A binder at this site on the DUF6950 domain-containing protein from Alphaproteobacteria faced a mixed chemical problem. Aliphatic and aromatic side chains offered surface to bury, but they lay among charged groups of both signs and stretches of loop backbone, which give up their water at a cost unless they find new partners. The binder was a 118-residue nanobody. All structures and outcomes described here were computed, and no affinity was measured.

The target sequence was: MSRADRLRVFLSRLEGKPVIWGRDDCSAAPALWWSEETGIPVRLPVYSSKEEADAIRNRMGGLSEAWQQIADQVGAVERFWTLQNPPEAGDVGIVRTRLYGEIGGICGAGGILIVRKDNGGWHPFGPIREYVKVFATP

The starting nanobody was: ELQLVESGGGLVQAGGSLTVSCAASGRTESILIMGWSRQAPGKERELVAVIFSNGDTSYADTVKGRFTISRDNAKNTLYLQMNSLKPEDTAMYYCAAELWDWRNPVYWGQGTQVTVSG

Predicted starting complex, target first:
């Protein structure tokens, strides 16, 4: 089974299901995917609500800082990218929205960020022109 | 095409309350984020409140605890409830929207004037 097939199965498994905070919410789902695809355990901060997630993110200095600290612990490395050579499908990334701030997702083909929605499901975001962080999924 | 139309501005006494509204029409299912910005005379436009499509909100420090952003998805209307108003809140208030498809710009309304006297 290819990485593309495994990603499709992963996305489909969560489709239409309300998020479980601390496990597959919008911030956690990319880490869950990375962990399943690599076989490397990822230990996330413990939280069970949006409010707790927000507090942890703020305490850690923001979403990108939180992801960087987790990446350092598991040995995840940043991937170089350009507009002509965007992140690989299956990488995980953070982008800064124009009005809200940082959001995380799973990179799709062609500069798309696949974003987990709280009501269940996924939405393509992009095309992305600038990433705050991209971590490779080896 | 997405259109944003503000209303509800006016003159209010310091300490009072006012709600401004933004009616969205067109591509409303494509909206990722909506928000309110304001611009006082001689100052740069500043973002005061945003609401993400999942209901998450964020506020400027200058309005936290006094302003509440909300969205009625059935009516495609964004609200900003402003309490404990101060003369410093006097500004033109603009509705803004960011779409999931980044080929589109941020969309802005024409603005509604809020004037706080006293």
């Amino acid at each position: 089974m290819s990485r593309a097939d495994r990603l499709r199965v992963f996305l489909s498994r969560l489709e239409g299901k309300p998020v479980i905070w601390g496990r597959d919410d919008c911030s956690a789902a990319p880490a869950l995917w990375w962990s399943e695809e690599t076989g490397i355990p990822v230990r996330l901060p413990v939280y069970s609500s949006k409010e707790e997630a927000d507090a942890i993110r703020n305490r850690m200095g923001g979403l990108s800082e939180a992801w960087q600290q987790i990446a350092d612990q598991v040995g995840a490395v940043e991937r170089f990218w350009t507009l002509q050579n965007p992140p690989e499908a299956g990488d995980v990334g953070i982008v800064r929205t124009r009005l809200y701030g940082e959001i995380g997702g799973i990179c799709g083909a062609g500069g798309i960020l696949i974003v987990r929605k709280d009501n269940g499901g996924w939405h393509p975001f992009g095309p992305i022109r600038e990433y705050v962080k991209v971590f490779a999924t080896p | 095409e997405l259109q944003l139309v503000e209303s509800g501005g006016g003159l209010v006494q310091a300490g009072g309350s006012l709600t401004v509204s933004c009616a969205a029409s067109g591509r409303t299912e494509s909206i990722l984020i909506m928000g309110w910005s304001r611009q006082a005379p001689g100052k740069e436009r500043e973002l005061v409140a945003v609401i993400f499509s999942n209901g998450d909100t964020s506020y400027a420090d200058t309005v936290k605890g006094r302003f509440t952003i909300s969205r009625d998805n059935a009516k495609n209307t964004l609200y900003l409830q402003m309490n404990s108003l101060k003369p410093e809140d006097t500004a033109m208030y603009y509705c803004a929207a960011e779409l999931w498809d980044w080929r589109n710009p941020v969309y802005w309304g024409q603005g509604t004037q809020v004037t706080v006297s006293g």

Residues are numbered sequentially along each chain, without an antibody scheme. In the starting model, the binder's CDR1 placed L32 against target F125 and I33 against target T97 and L99. CDR2 covered target Y100 and approached target D118, while CDR3 hydrogen-bonded to the target backbone at R98, L99 and G126. Each variant was made from, and compared with, the best design so far, called the working design.

N54->G + W102->R was predicted to stabilize the complex and became the working design. In CDR2, binder N54 had hydrogen-bonded to target D118, whereas glycine only grazed target K117. In CDR3, arginine preserved the tryptophan's backbone hydrogen bonds to target R98 and G126 and added a bond to the backbone of target R96, despite bringing its positive charge near that same R98. Either mutation could have supplied the gain.

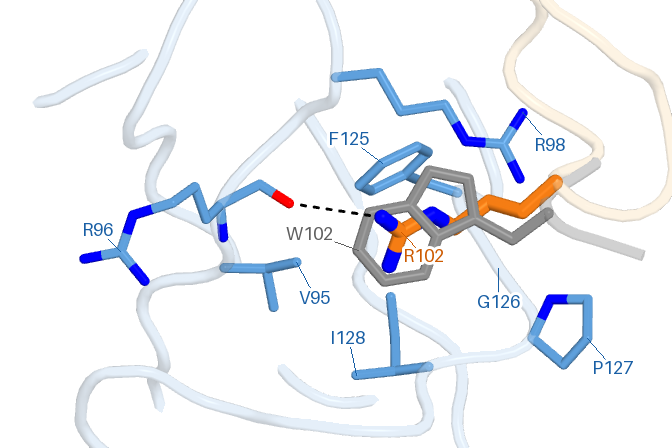
Binder W102->R is shown near target R96, R98, F125 and G126, with the old side chain gray, the new one orange and target residues blue. Here and below, any dashes link polar atoms that lie close in one sampled model; some don't hold up in repeat predictions, and the text doesn't count them.

D56->Y + R102->G + P105->V destabilized the modelled complex. The CDR2 tyrosine turned a marginal contact into packing on target K50 and Y100, with hydrogen bonds to target D54 and Y100. In CDR3, however, glycine surrendered the arginine's hydrogen bonds and valine found no steady partner, while binder V50 lost its packing on target Y100. Those losses may have outweighed the tyrosine's new contacts.

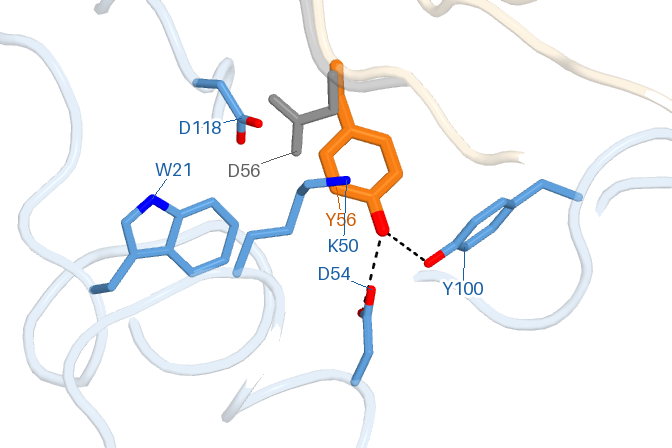
Binder D56->Y is shown with target K50, D54 and Y100, the old binder superposed on the new pose.

For I33->W + G55->W + R103->M, the prediction was strong destabilization. Binder I33 had rested on target T97 and L99, and binder R103 on target P127, while G55 in CDR2 had no regular partner. The variant could not be placed reliably, so crowding by the two indole rings remained a conjecture.

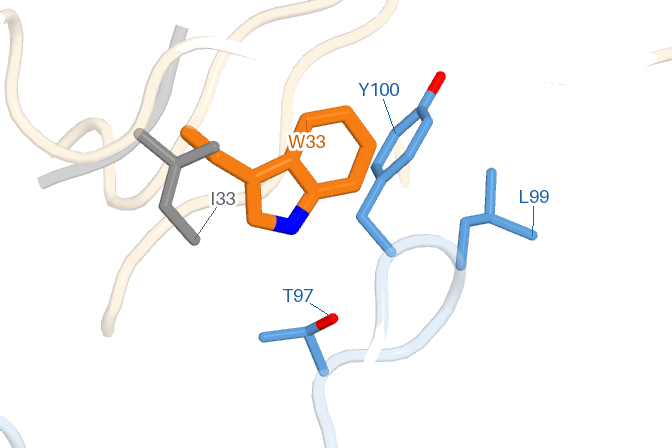
Binder I33->W is shown beside target T97, L99 and Y100.

L32->I + D56->N + R103->G was predicted to stabilize the complex, and all three mutations were carried forward. The pose shifted. Binder D56 had only brushed target W21 and K50, but the neutral asparagine packed against target K117 and D118 and hydrogen-bonded to the target backbone at R116 and D118. An amide can donate hydrogen bonds as a carboxylate cannot, which plausibly suited this loop. Binder I32 kept the contact with target F125, and binder G103 traded packing on target P127 for a backbone hydrogen bond to target R98. Elsewhere, binder F52 reached target F125 and framework K64 paired with target E51, although binder R102 lost its bonds to target R96 and R98.

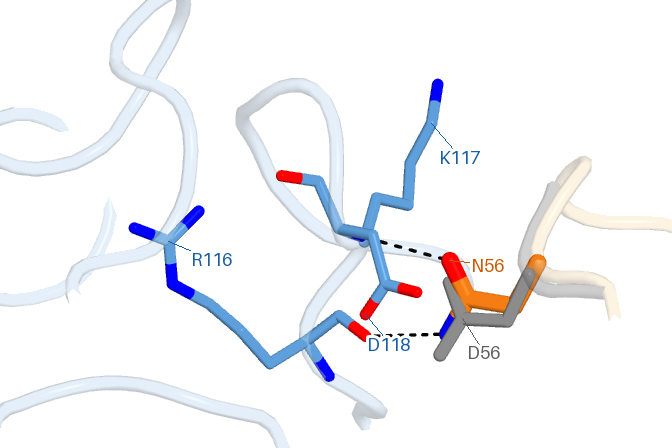
Binder D56->N is shown with target R116, K117 and D118, the old binder superposed on the new pose.

I32->L + G54->Q + E98->N sharply destabilized the predicted complex. The mutated residues offered little explanation: leucine and glutamine both gained packing around target F125, and the CDR3 asparagine retained the glutamate's hydrogen bonds to the target backbone at R98 and L99. Removing a negative charge beside target R98 may have mattered. So may the changes in CDR2, where binder S53 lost a hydrogen bond to target H123 and binder N56 came off target K117.

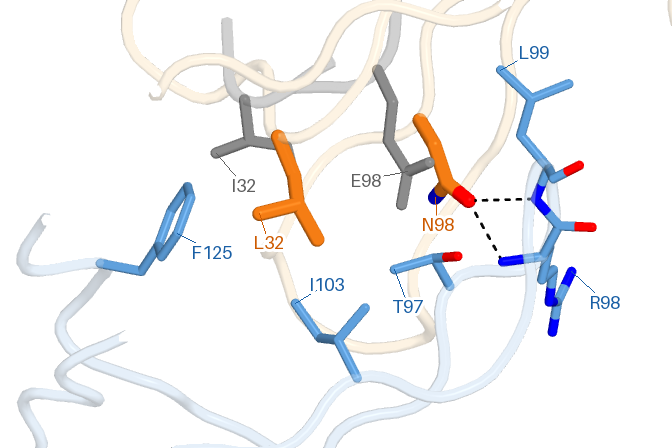
Binder E98->N + I32->L is shown with target T97, R98, L99, I103 and F125.

N56->D, on its own, was predicted to destabilize the complex greatly. Aspartate still packed on target K117 and D118, but it lost the bond to the backbone of target R116 and set its carboxylate near that of target D118. Binder F52 also left target F125. Because the two side chains are almost the same size, this reversion pointed to charge and hydrogen-bond donation as the reasons asparagine suited the position.

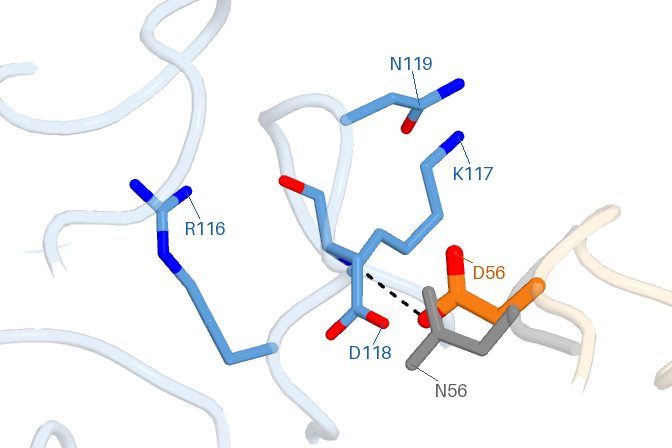
Binder N56->D is shown beside target R116, K117, D118 and N119.

With G54->K + E98->W + N104->W, the calculation gave a large destabilization and no trustworthy pose. Lysine replaced a CDR2 glycine lying near target K117, and tryptophans replaced two polar CDR3 residues that had hydrogen-bonded to target R98. Repulsion and excess bulk were both plausible, but their effects could not be separated.

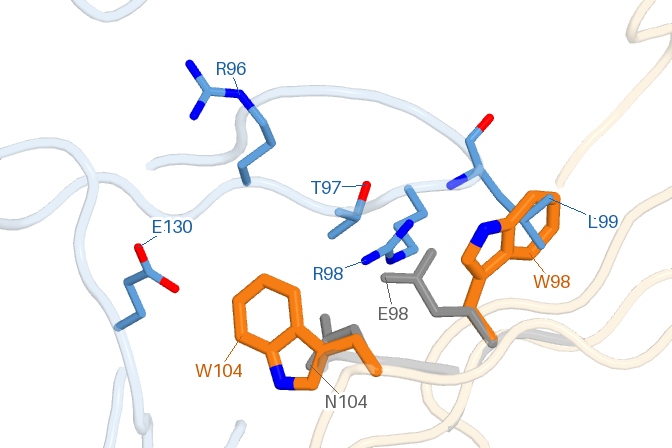
Binder N104->W + E98->W is shown near target R96, T97, R98 and L99, with the variant laid onto the earlier pose.

E29->F left predicted stability essentially unchanged and was not kept. Neither side chain at this CDR1 position made a lasting contact with the target, which probably explained why so large a chemical change went unfelt.

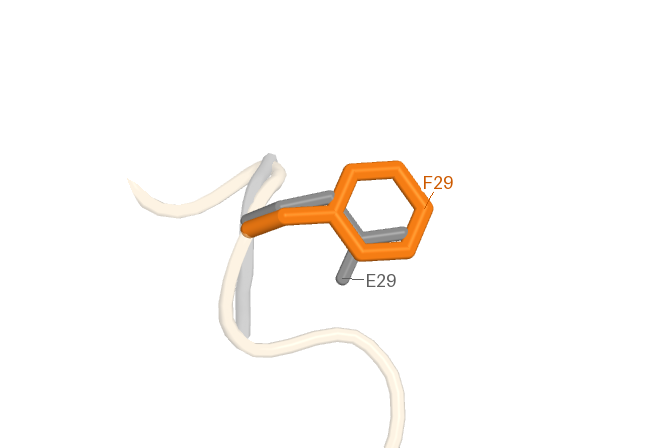
Binder E29->F is shown with no target residue close enough to draw.

S53->D + D101->E made no appreciable difference to computed stability, so the working design stood. The CDR2 aspartate hydrogen-bonded to target H123 as serine had, and either acid at binder position 101 merely skimmed target R129. Binder F52 again lost target F125, suggesting that this contact alone had not accounted for the cost of N56->D.

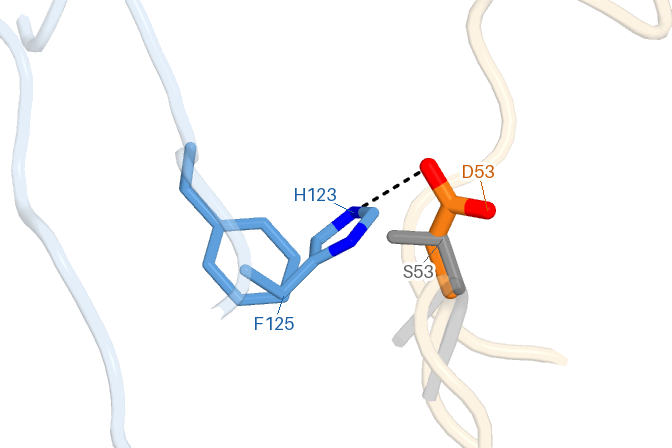
Binder S53->D is shown with target H123 and F125.

E98->I + G103->D was predicted to destabilize the complex severely, and the binder's placement became uncertain. An isoleucine side chain could not reproduce the glutamate's hydrogen bonds to the target backbone at R98 and L99. Aspartate may also have restricted a CDR3 conformation that let the glycine backbone bond to target R98.

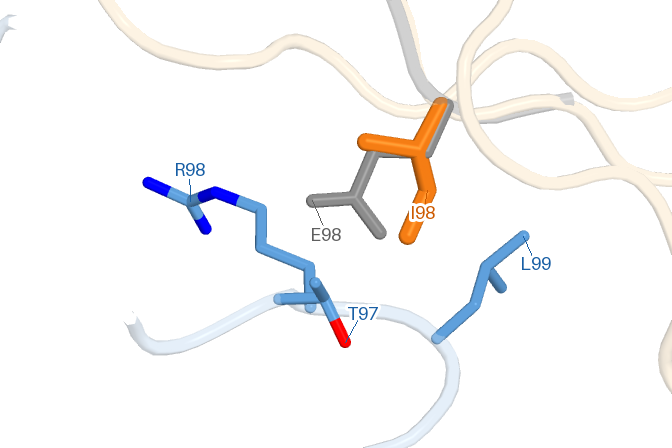
Binder E98->I is shown with target T97, R98 and L99, the variant laid onto the earlier pose.

V50->F + R102->Y came out as destabilizing in the model. The CDR2 phenylalanine packed on target Y100, which valine had touched only lightly, and tyrosine stayed at the fringe near target R129, as arginine had. Framework W108 lost its packing on target L99, so the larger ring may have gained one hydrophobic contact at the expense of another.

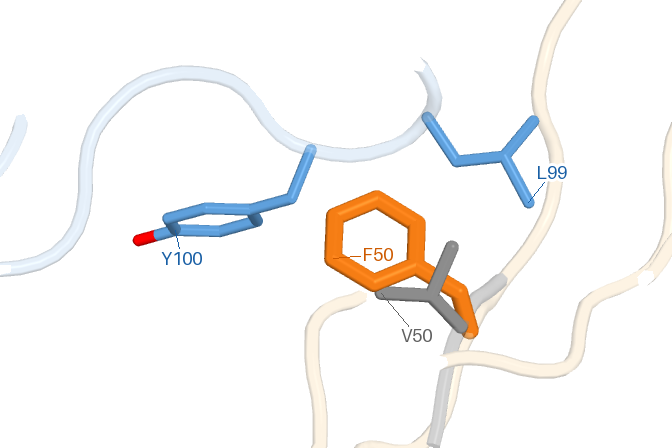
Binder V50->F is shown beside target L99 and Y100.

F52->M + N104->W was predicted to destabilize the complex. Methionine met the same target residues as phenylalanine, Y100, I103 and F125, while tryptophan moved its packing from target R98 to V95 and T97. Other hydrophobic contacts formed, but the binder lost its K64 salt bridge and the contact of W108 with target L99. With gains and losses on both sides, the contacts did not settle the cause.

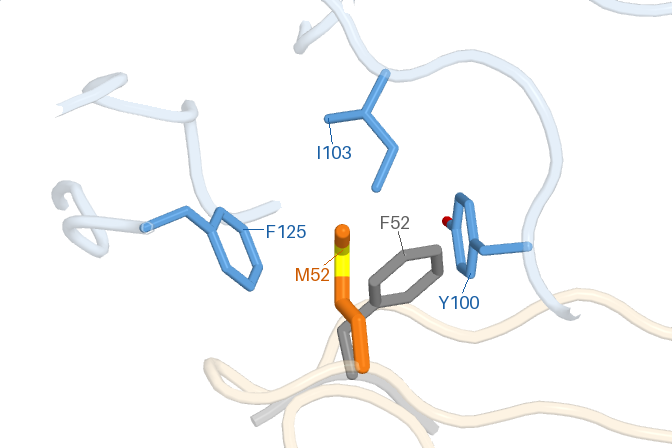
Binder F52->M is shown among target Y100, I103 and F125.

N56->K + T57->Q brought a large predicted destabilization. Lysine abandoned the asparagine's bonds to the target backbone at R116 and D118 and lay against target Y100, near the like charge of target K50. Glutamine lost the threonine's faint contact with that target lysine. As with aspartate, a charge at binder position 56 seemed a poor exchange for the amide.

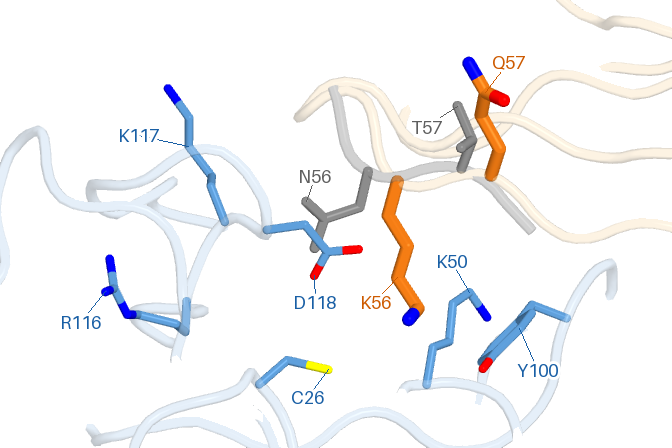
Binder N56->K + T57->Q is shown with target K50, Y100, R116, K117 and D118.

G54->S + S58->H neither stabilized nor destabilized the modelled complex noticeably and was set aside. The new serine packed on target H123, which glycine had only grazed, and histidine took over the contact with target Y100. A new bond from the backbone of binder T57 to target K50 may have offset the loss of the binder's K64 salt bridge and of F52 packing on target F125.

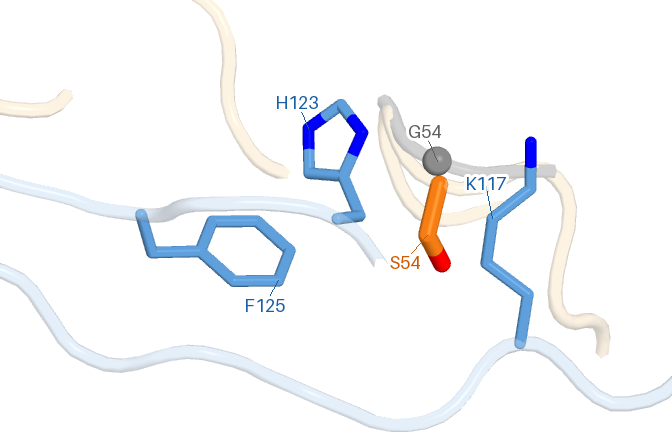
Binder G54->S is shown with target K117, H123 and F125.

P105->T was predicted to stabilize the complex and entered the working design. Proline had made no steady contact and threonine scarcely reached target R98, so the benefit was probably indirect. Removing the proline ring frees the backbone and restores an amide hydrogen, which may have let CDR3 settle differently. The backbone of binder W100 gained a hydrogen bond to target R129, binder V50 regained target Y100, and framework K64 switched its salt bridge from target E51 to D54.

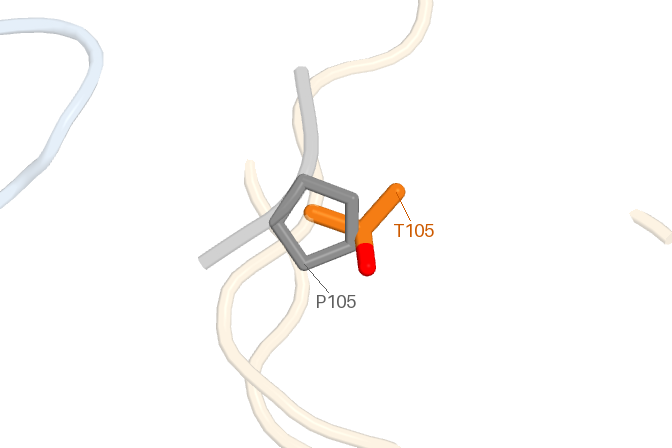
Binder P105->T is shown with no target residue near enough to draw.

I33->V + N104->S strongly destabilized the computed complex. Valine kept the isoleucine's partners, target T97 and L99, and added target Y100, while serine hydrogen-bonded to target R98 where asparagine had packed. These local contacts did not explain the penalty. The smaller side chains may have reseated the binder, since its S58 came off target Y100, its A96 came off target L99, and its K64 salt bridge broke.

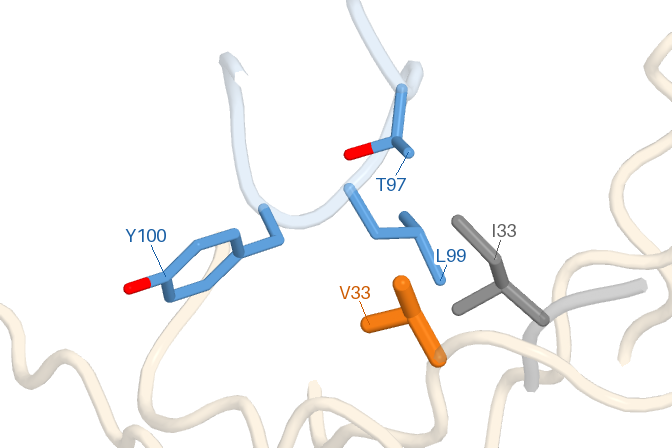
Binder I33->V is shown beside target T97, L99 and Y100.

The best design overall carried L32->I + N54->G + D56->N + W102->R + R103->G + P105->T. Its interface was modelled with confidence, and its complex was predicted to be far more stable than the starting one.

Its sequence was: ELQLVESGGGLVQAGGSLTVSCAASGRTESIIIMGWSRQAPGKERELVAVIFSGGNTSYADTVKGRFTISRDNAKNTLYLQMNSLKPEDTAMYYCAAELWDRGNTVYWGQGTQVTVSG

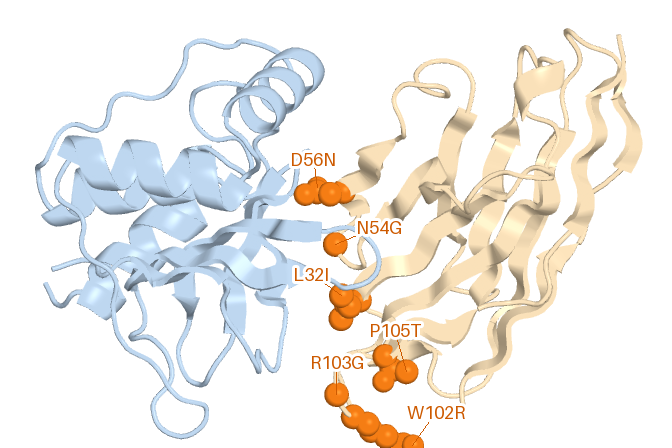
The whole final complex is shown with the target pale blue, the binder pale orange and the side chains that differ from the start as orange spheres.

Taken together, the predictions favored a hydrophobic centre flanked by polar side chains that gripped the target's backbone. Binder I33, L47, V50, A96 and W108 gathered around target L99, binder F52 spanned target Y100 and F125, and binder I32 and W100 also covered that phenylalanine. On one flank, the clearest preference was for a neutral amide at binder position 56, bonded to the target backbone at R116 and D118. On the other, glutamate at binder position 98 appeared worth keeping: every variant that replaced it fared far worse, although each carried other mutations. Threonine was favored over proline at binder position 105, and small residues at 54 and hydrogen-bonding ones at 53 were tolerated.

The predictions argued against a charge at binder position 56, most directly a negative one beside target D118. More tentatively, since those mutations came in groups, they argued against changing the size of binder I33 or N104 and against adding large aromatic side chains at the interface.